The target is the energy transducer TonB from Hymenobacter.

Target sequence: MPVYKDGGGEGLMRFIAANTRYPAGHHESGKVFISFVITETGKVTAVYLQRGLGKPFDEEAVRVVKLLGDFTPYVERGIPSKISYTVPVFFPPKRK

Starting nanobody, numbered sequentially along the chain: EVQLVESGGGLVQAGGSLRLSCVASGITLSKHIMAWYRQPPGNERDWVATIFGDDTLYADSVKGRFTVSRDNAKNTLYLQMNSLEPEDTATYYCWDQDRFIWGQGTLVTVSS

The two are predicted to dock like this:
Amino acid sequence: MPVYKDGGGEGLMRFIAANTRYPAGHHESGKVFISFVITETGKVTAVYLQRGLGKPFDEEAVRVVKLLGDFTPYVERGIPSKISYTVPVFFPPKRK
Amino acid sequence: EVQLVESGGGLVQAGGSLRLSCVASGITLSKHIMAWYRQPPGNERDWVATIFGDDTLYADSVKGRFTVSRDNAKNTLYLQMNSLEPEDTATYYCWDQDRFIWGQGTLVTVSS
């Protein structure tokens, strides 16, 4: 089961919120959904926009997800396998 | 203890429909990012759909054919699958992204 190494699911969402910057000159609120692949070795790859709010929010969301550190690999029946994830990136960021 | 239990899988002919259910315990489904994944025989587990609050998202291969929904009173996630094709044959899994927990899976077989 893949787990984000810096605090699992809660750590993942905390990292995203801490590193998301609200674009200057805007006031919109919402979510951008970003998909990515966790490789057999736990690396984050293939980051892409699944559903956006428009520029510049979409670009910021992609940037932040590309900053994610490693996950533990997804292991299926003893074999490391790749898996895709989709996460929301909040605007403004929800910091808890 | 968090548990996700899928049901509703079975054998169906191409063009047919099925509704999968995922009953959750130990969590409030409406407060989590929930998803359906599927694993075709001998293949990796692929993302199918995500629901979070009122937002729903779908993989391109299932858009317009599959609908994810939730019944908050029953703490149950649904996947309505229409216009099924043999390529939809897979074990379907419910996923709680917040808890990183899978259900046991339910097998869907689509025959031509």

Every structure and every effect on binding described here is a computer prediction, not a measurement.

## Candidate 1: D55Q

Q: The binder's D55, in CDR2, forms salt bridges with the target's K31 and R51 and packs against its F33 and R51. How does D55Q affect the predicted favourability of binding?

A: It drops sharply, and no reliable pose emerges. Glutamine is longer and uncharged, so it probably cannot replace aspartate beside these positive residues.

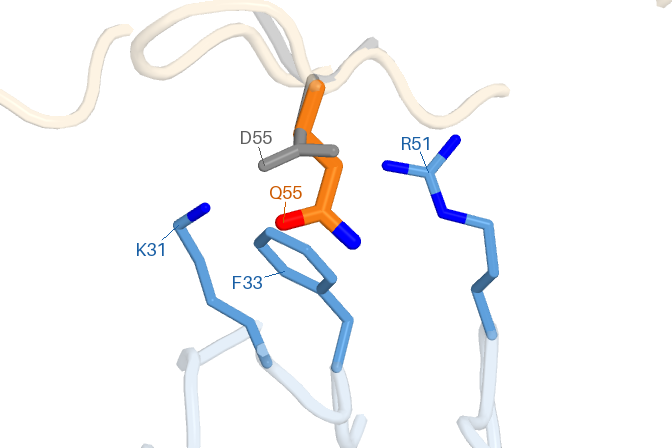
D55Q on the earlier pose near K31, F33 and R51, with the old side chain gray, the new one orange and target residues blue. Each close-up shows one of several predicted models, with close polar atoms joined by dashes; some don't hold up in repeat predictions, and the text doesn't count them.

## Candidate 2: D55E

Q: Does D55E, which keeps the charge that pairs with the target's K31 and R51, give firmer predicted binding than the starting design?

A: No, less firm. Glutamate pairs with and packs against K31 but loses R51 and F33, suggesting that length matters as well as charge.

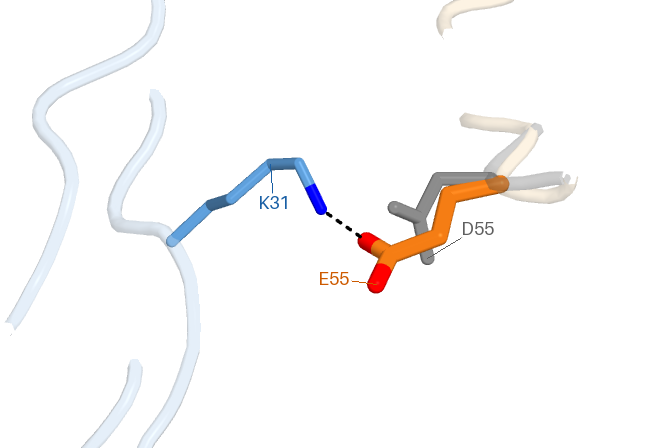
D55E beside the target's K31.

## Candidate 3: D55L

Q: Tighter or looser predicted binding after D55L replaces the same salt-bridging aspartate?

A: Much looser, with no dependable pose. Any packing leucine could offer the target's F33 apparently cannot make up for the missing charge.

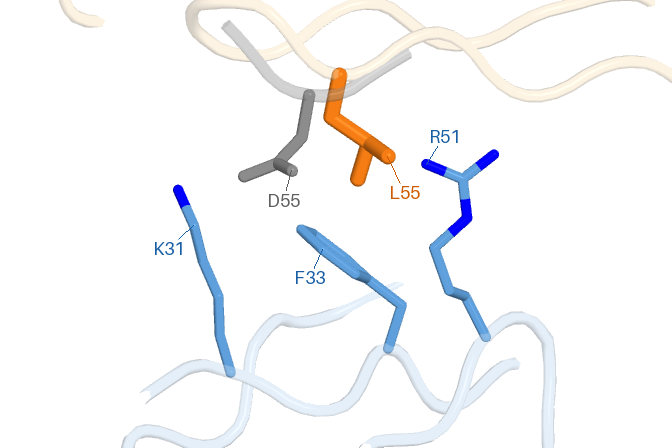
D55L with the target's K31, F33 and R51.

## Candidate 4: I33M

Q: The binder's I33, in CDR1, rests on the target's P88. What does I33M do to the computed favourability of binding?

A: It goes up, making this the current lead. Methionine keeps P88 and adds the target's F33 and T86, probably because its longer, flexible chain reaches further across the strands. The binder's R45 and Q97 also gain packing on the target's Y74 and Y85, respectively.

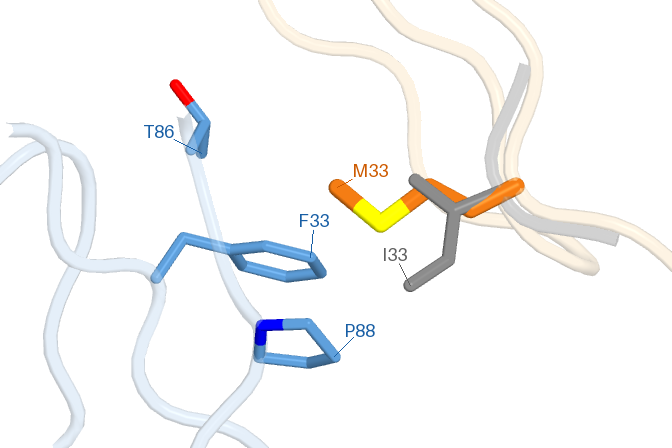
I33M with the target's F33, T86 and P88.

## Candidate 5: L57N

Q: The binder's L57, in CDR2, lies against the target's F33, Q50 and R51. Is L57N expected to hold the target more firmly than the current lead does?

A: No, far less firmly, and its placement is uncertain. Asparagine is close to leucine in size but polar, so this spot likely needs a hydrophobic group.

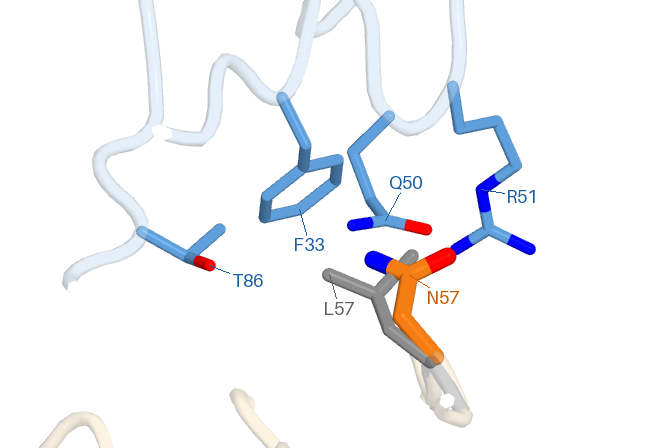
L57N on the earlier pose, near the target's F33, Q50 and R51.

## Candidate 6: D55N

Q: In the current lead, D55 still pairs with the target's K31 and R51 and touches its F33. Tighter or looser modelled binding after D55N?

A: Far looser, without a trustworthy pose. Asparagine nearly matches aspartate in shape, which points to the negative charge as the key feature.

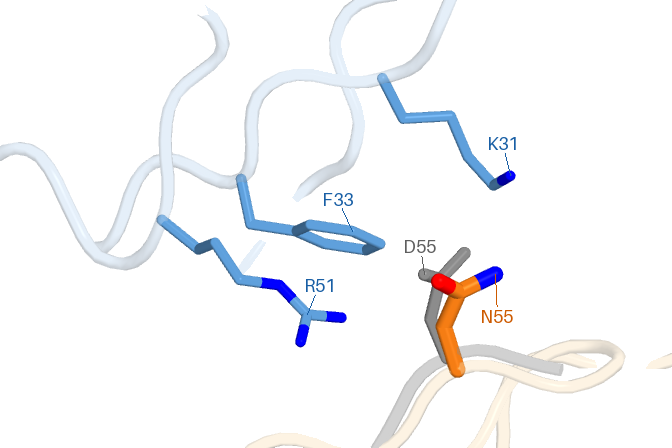
D55N on the earlier pose, near the target's K31, F33 and R51.

## Candidate 7: L57V

Q: How does predicted favourability respond when L57V shortens the side chain lying on the target's F33, Q50 and R51?

A: It goes down. Valine keeps F33 and Q50 but seems too short for R51. The binder's W47 picks up the target's T86, while its M33 loses F33 and T86 and its R45 stops packing on Y74.

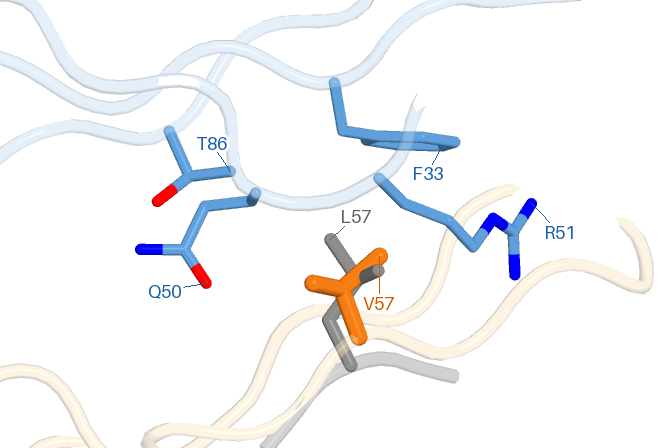
L57V with the target's F33, Q50 and R51.

## Candidate 8: D55W

Q: D55W puts a large ring where aspartate meets the target's K31, R51 and F33. Is the predicted hold firmer than the current lead's?

A: No, much weaker, and no convincing pose is found. Tryptophan cannot form salt bridges, and its bulk may add to the problem.

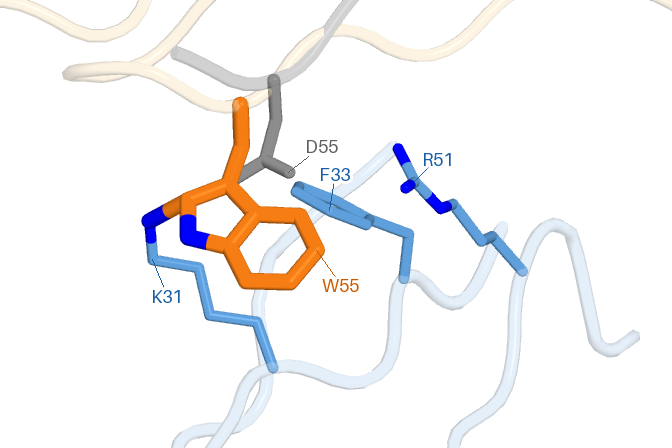
D55W with the target's K31, F33 and R51.

## Candidate 9: F52L

Q: The binder's F52, in CDR2, sits against the target's K31, F33, P88 and F90. Tighter or looser predicted binding after F52L?

A: Neither, really, so the current lead stays. Leucine keeps all but F90, and the binder's R45 loses its packing on the target's Y74. An aromatic ring seems dispensable here.

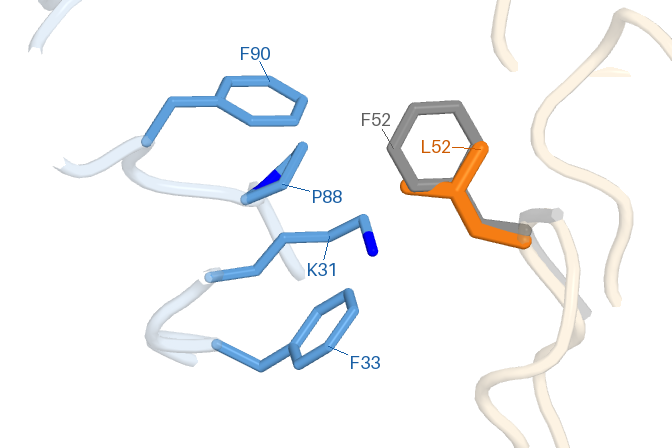
F52L with the target's K31, F33, P88 and F90.

## Candidate 10: D55Q with M33 present

Q: What happens to computed favourability when D55Q is made in the current lead, replacing the partner of the target's K31 and R51?

A: It falls steeply, again with no reliable pose. The binder's M33 apparently cannot compensate for the missing salt bridges.

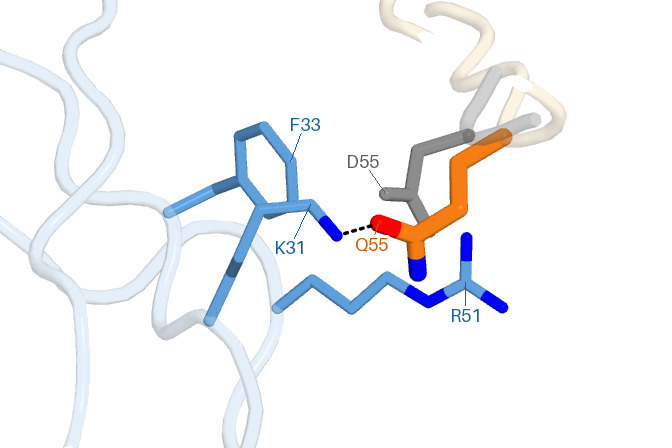
D55Q with the target's K31, F33 and R51.

## Candidate 11: L57I

Q: L57I swaps the leucine on the target's F33, Q50 and R51 for its isomer. Is the target predicted to be bound more firmly?

A: No, less firmly. Isoleucine keeps F33 and R51 but misses Q50. The target's T86 trades the binder's M33 for W47, and the target's F33 loses contact with the binder's F52. Branching next to the backbone, shared with valine, may fit poorly here.

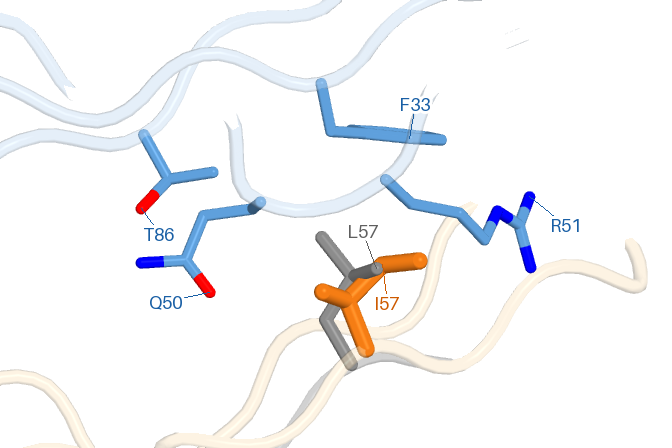
L57I with the target's F33, Q50 and R51.

## Candidate 12: F52M

Q: Tighter or looser modelled binding after F52M replaces the ring touching the target's K31, F33, P88 and F90?

A: About the same, and the mutation is not carried forward. Methionine keeps all those contacts, supporting the idea that nonpolar bulk is enough.

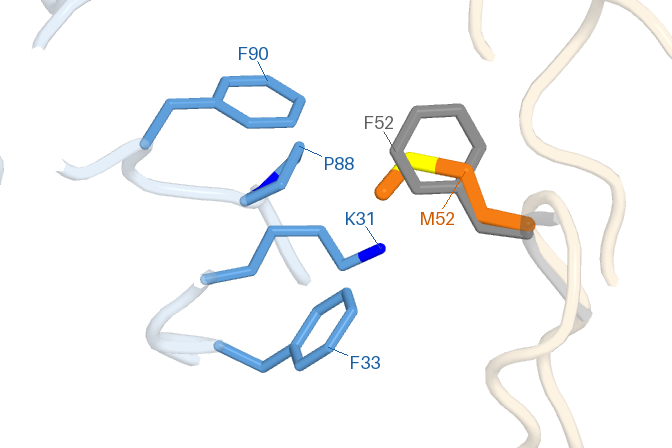
F52M with the target's K31, F33, P88 and F90.

## Candidate 13: L57Y

Q: How does L57Y, which sets an aromatic ring in leucine's place against the target's F33, Q50 and R51, affect predicted favourability?

A: It drops greatly, leaving the pose uncertain. Tyrosine may be too large and rigid for a spot that seems particular about shape.

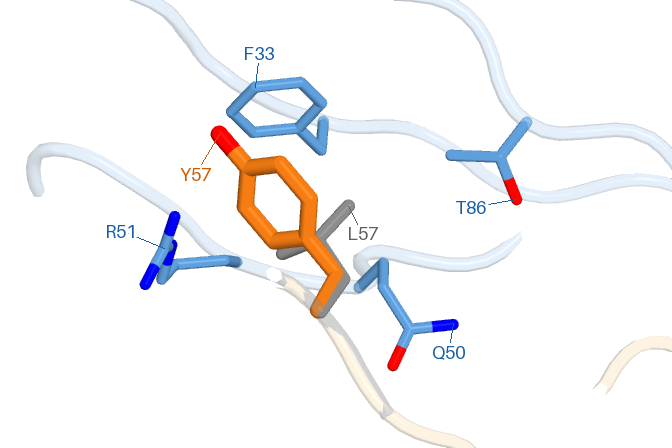
L57Y on the earlier pose, near the target's F33, Q50 and R51.

## Candidate 14: Q97E

Q: The binder's Q97, in CDR3, packs on the target's Y85 and hydrogen-bonds to the backbone of its T86. Does Q97E give a firmer predicted grip than the current lead?

A: No, a weaker one. Glutamate only grazes the target's Y85, T86 and V87, and the binder's Y37 and F100 lose their packing on I83 and V3, respectively. Unlike glutamine, its side chain cannot donate a hydrogen bond, which may explain the loss.

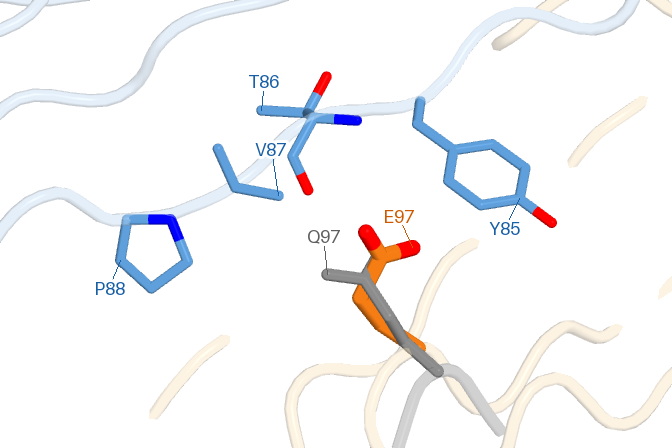
Q97E with the target's Y85, T86 and V87.

## Candidate 15: W95L

Q: The binder's W95, in CDR3, touches the target's M1 and Y85. Tighter or looser predicted binding after W95L?

A: Tighter, so W95L joins I33M in the current lead. Leucine itself makes no persistent target contact. The binder's F100 shifts from the target's V3 and G9 to M1 and Y74, its D55 regains packing on R51, and its R45 stops packing on Y74. Removing bulk may let neighbours settle, but the contacts do not clearly explain the gain.

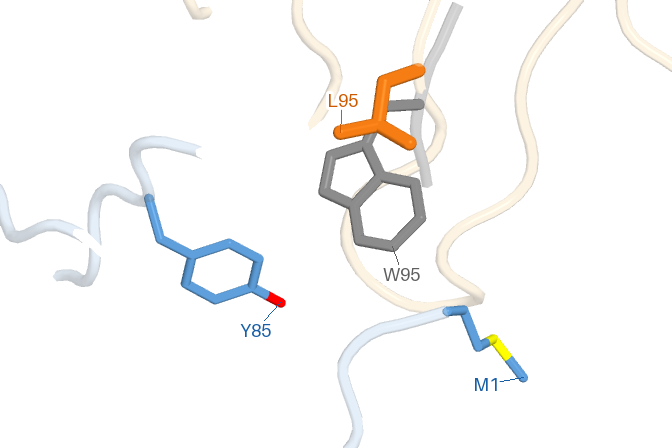
W95L with the target's M1 and Y85.

## Candidate 16: F52D

Q: What does F52D do to computed favourability by putting an acid where phenylalanine covers the target's K31, F33, P88 and F90?

A: It lowers it. Aspartate forms a salt bridge with K31 but gives up the packing. Since leucine and methionine are tolerated, nonpolar coverage probably matters more here than another charge pair.

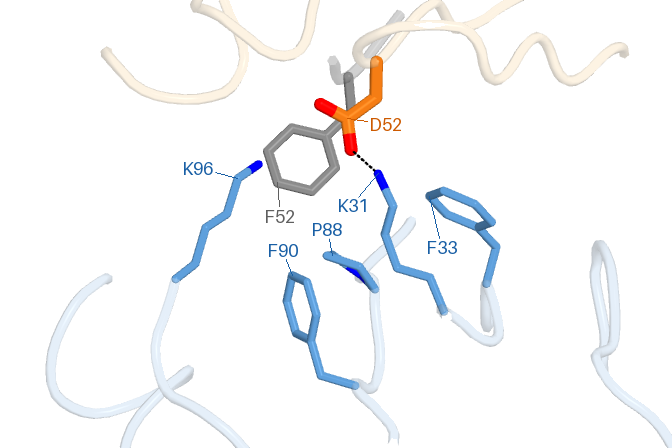
F52D with the target's K31, F33, P88 and F90.

## Candidate 17: Q97W

Q: The binder's Q97 now has backbone hydrogen bonds with the target's Y85 and T86, and packs on Y85. Is Q97W predicted to bind more firmly than the current lead?

A: No, less firmly. Tryptophan packs on the target's L12, Y85 and V87, but the hydrogen bonds vanish. The binder's W102 gains the target's M1, while its W102 and F100 lose Y74 and its M33 loses F33. As with glutamate, the lost hydrogen bonding is a likely cause.

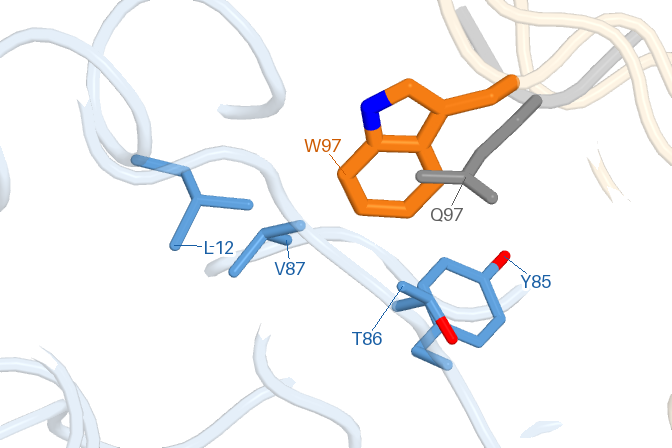
Q97W with the target's L12, Y85, T86 and V87.

## Candidate 18: F100R

Q: The binder's F100, in CDR3, packs against the target's M1, P2, Y74 and Y85. Tighter or looser modelled binding after F100R?

A: Tighter, and the mutation is kept. Arginine lies along the target's M1 and V3, while the binder's E44, R45 and L95 gain packing on S81, Y74 and M1, respectively. No new salt bridge appears, so the benefit may come from this repacking, though the cause is unclear.

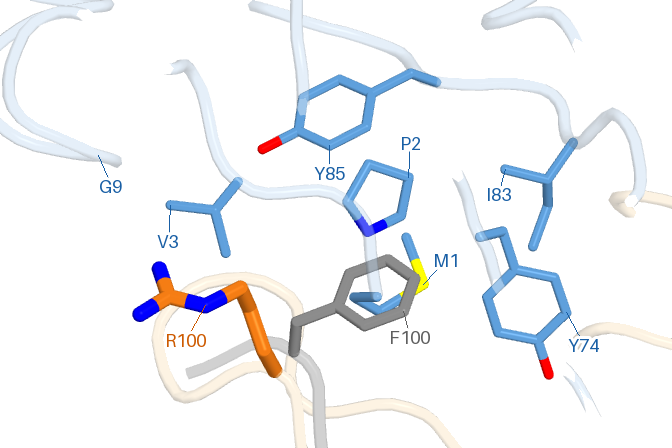
F100R with the target's M1, P2, V3, Y74 and Y85.

## The final design

The best design overall combines I33M, W95L and F100R. It has a confidently modelled interface and is predicted to bind far better than the start.

Final sequence: EVQLVESGGGLVQAGGSLRLSCVASGITLSKHMMAWYRQPPGNERDWVATIFGDDTLYADSVKGRFTVSRDNAKNTLYLQMNSLEPEDTATYYCLDQDRRIWGQGTLVTVSS

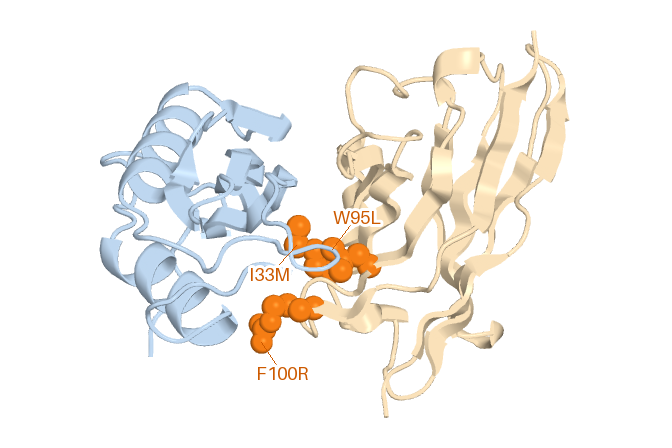
The final complex, with the target pale blue, the binder pale orange and the side chains that differ from the start as orange spheres.

## What this target wants

The predictions favor a short acid at binder position 55, facing the target's K31 and R51, and leucine at 57, against its F33, Q50 and R51. Position 52 takes phenylalanine, leucine or methionine over the patch around the target's F33 and P88, and methionine at 33 extends that coverage to T86.

In CDR3, they favor glutamine at 97 for its hydrogen bond to the target's T86 backbone. Near the target's N-terminus, leucine at 95 and then arginine at 100 improve on the original aromatics. The binder's framework residues Y37, Q39, R45 and W102 also engage the target around Y74, E76, I83 and S84, though no candidate tests them.

The changes to avoid, by these predictions, are removing the charge or adding length at 55, putting polar, bulky or beta-branched residues at 57, placing an acid at 52, and giving up the hydrogen bonding at 97.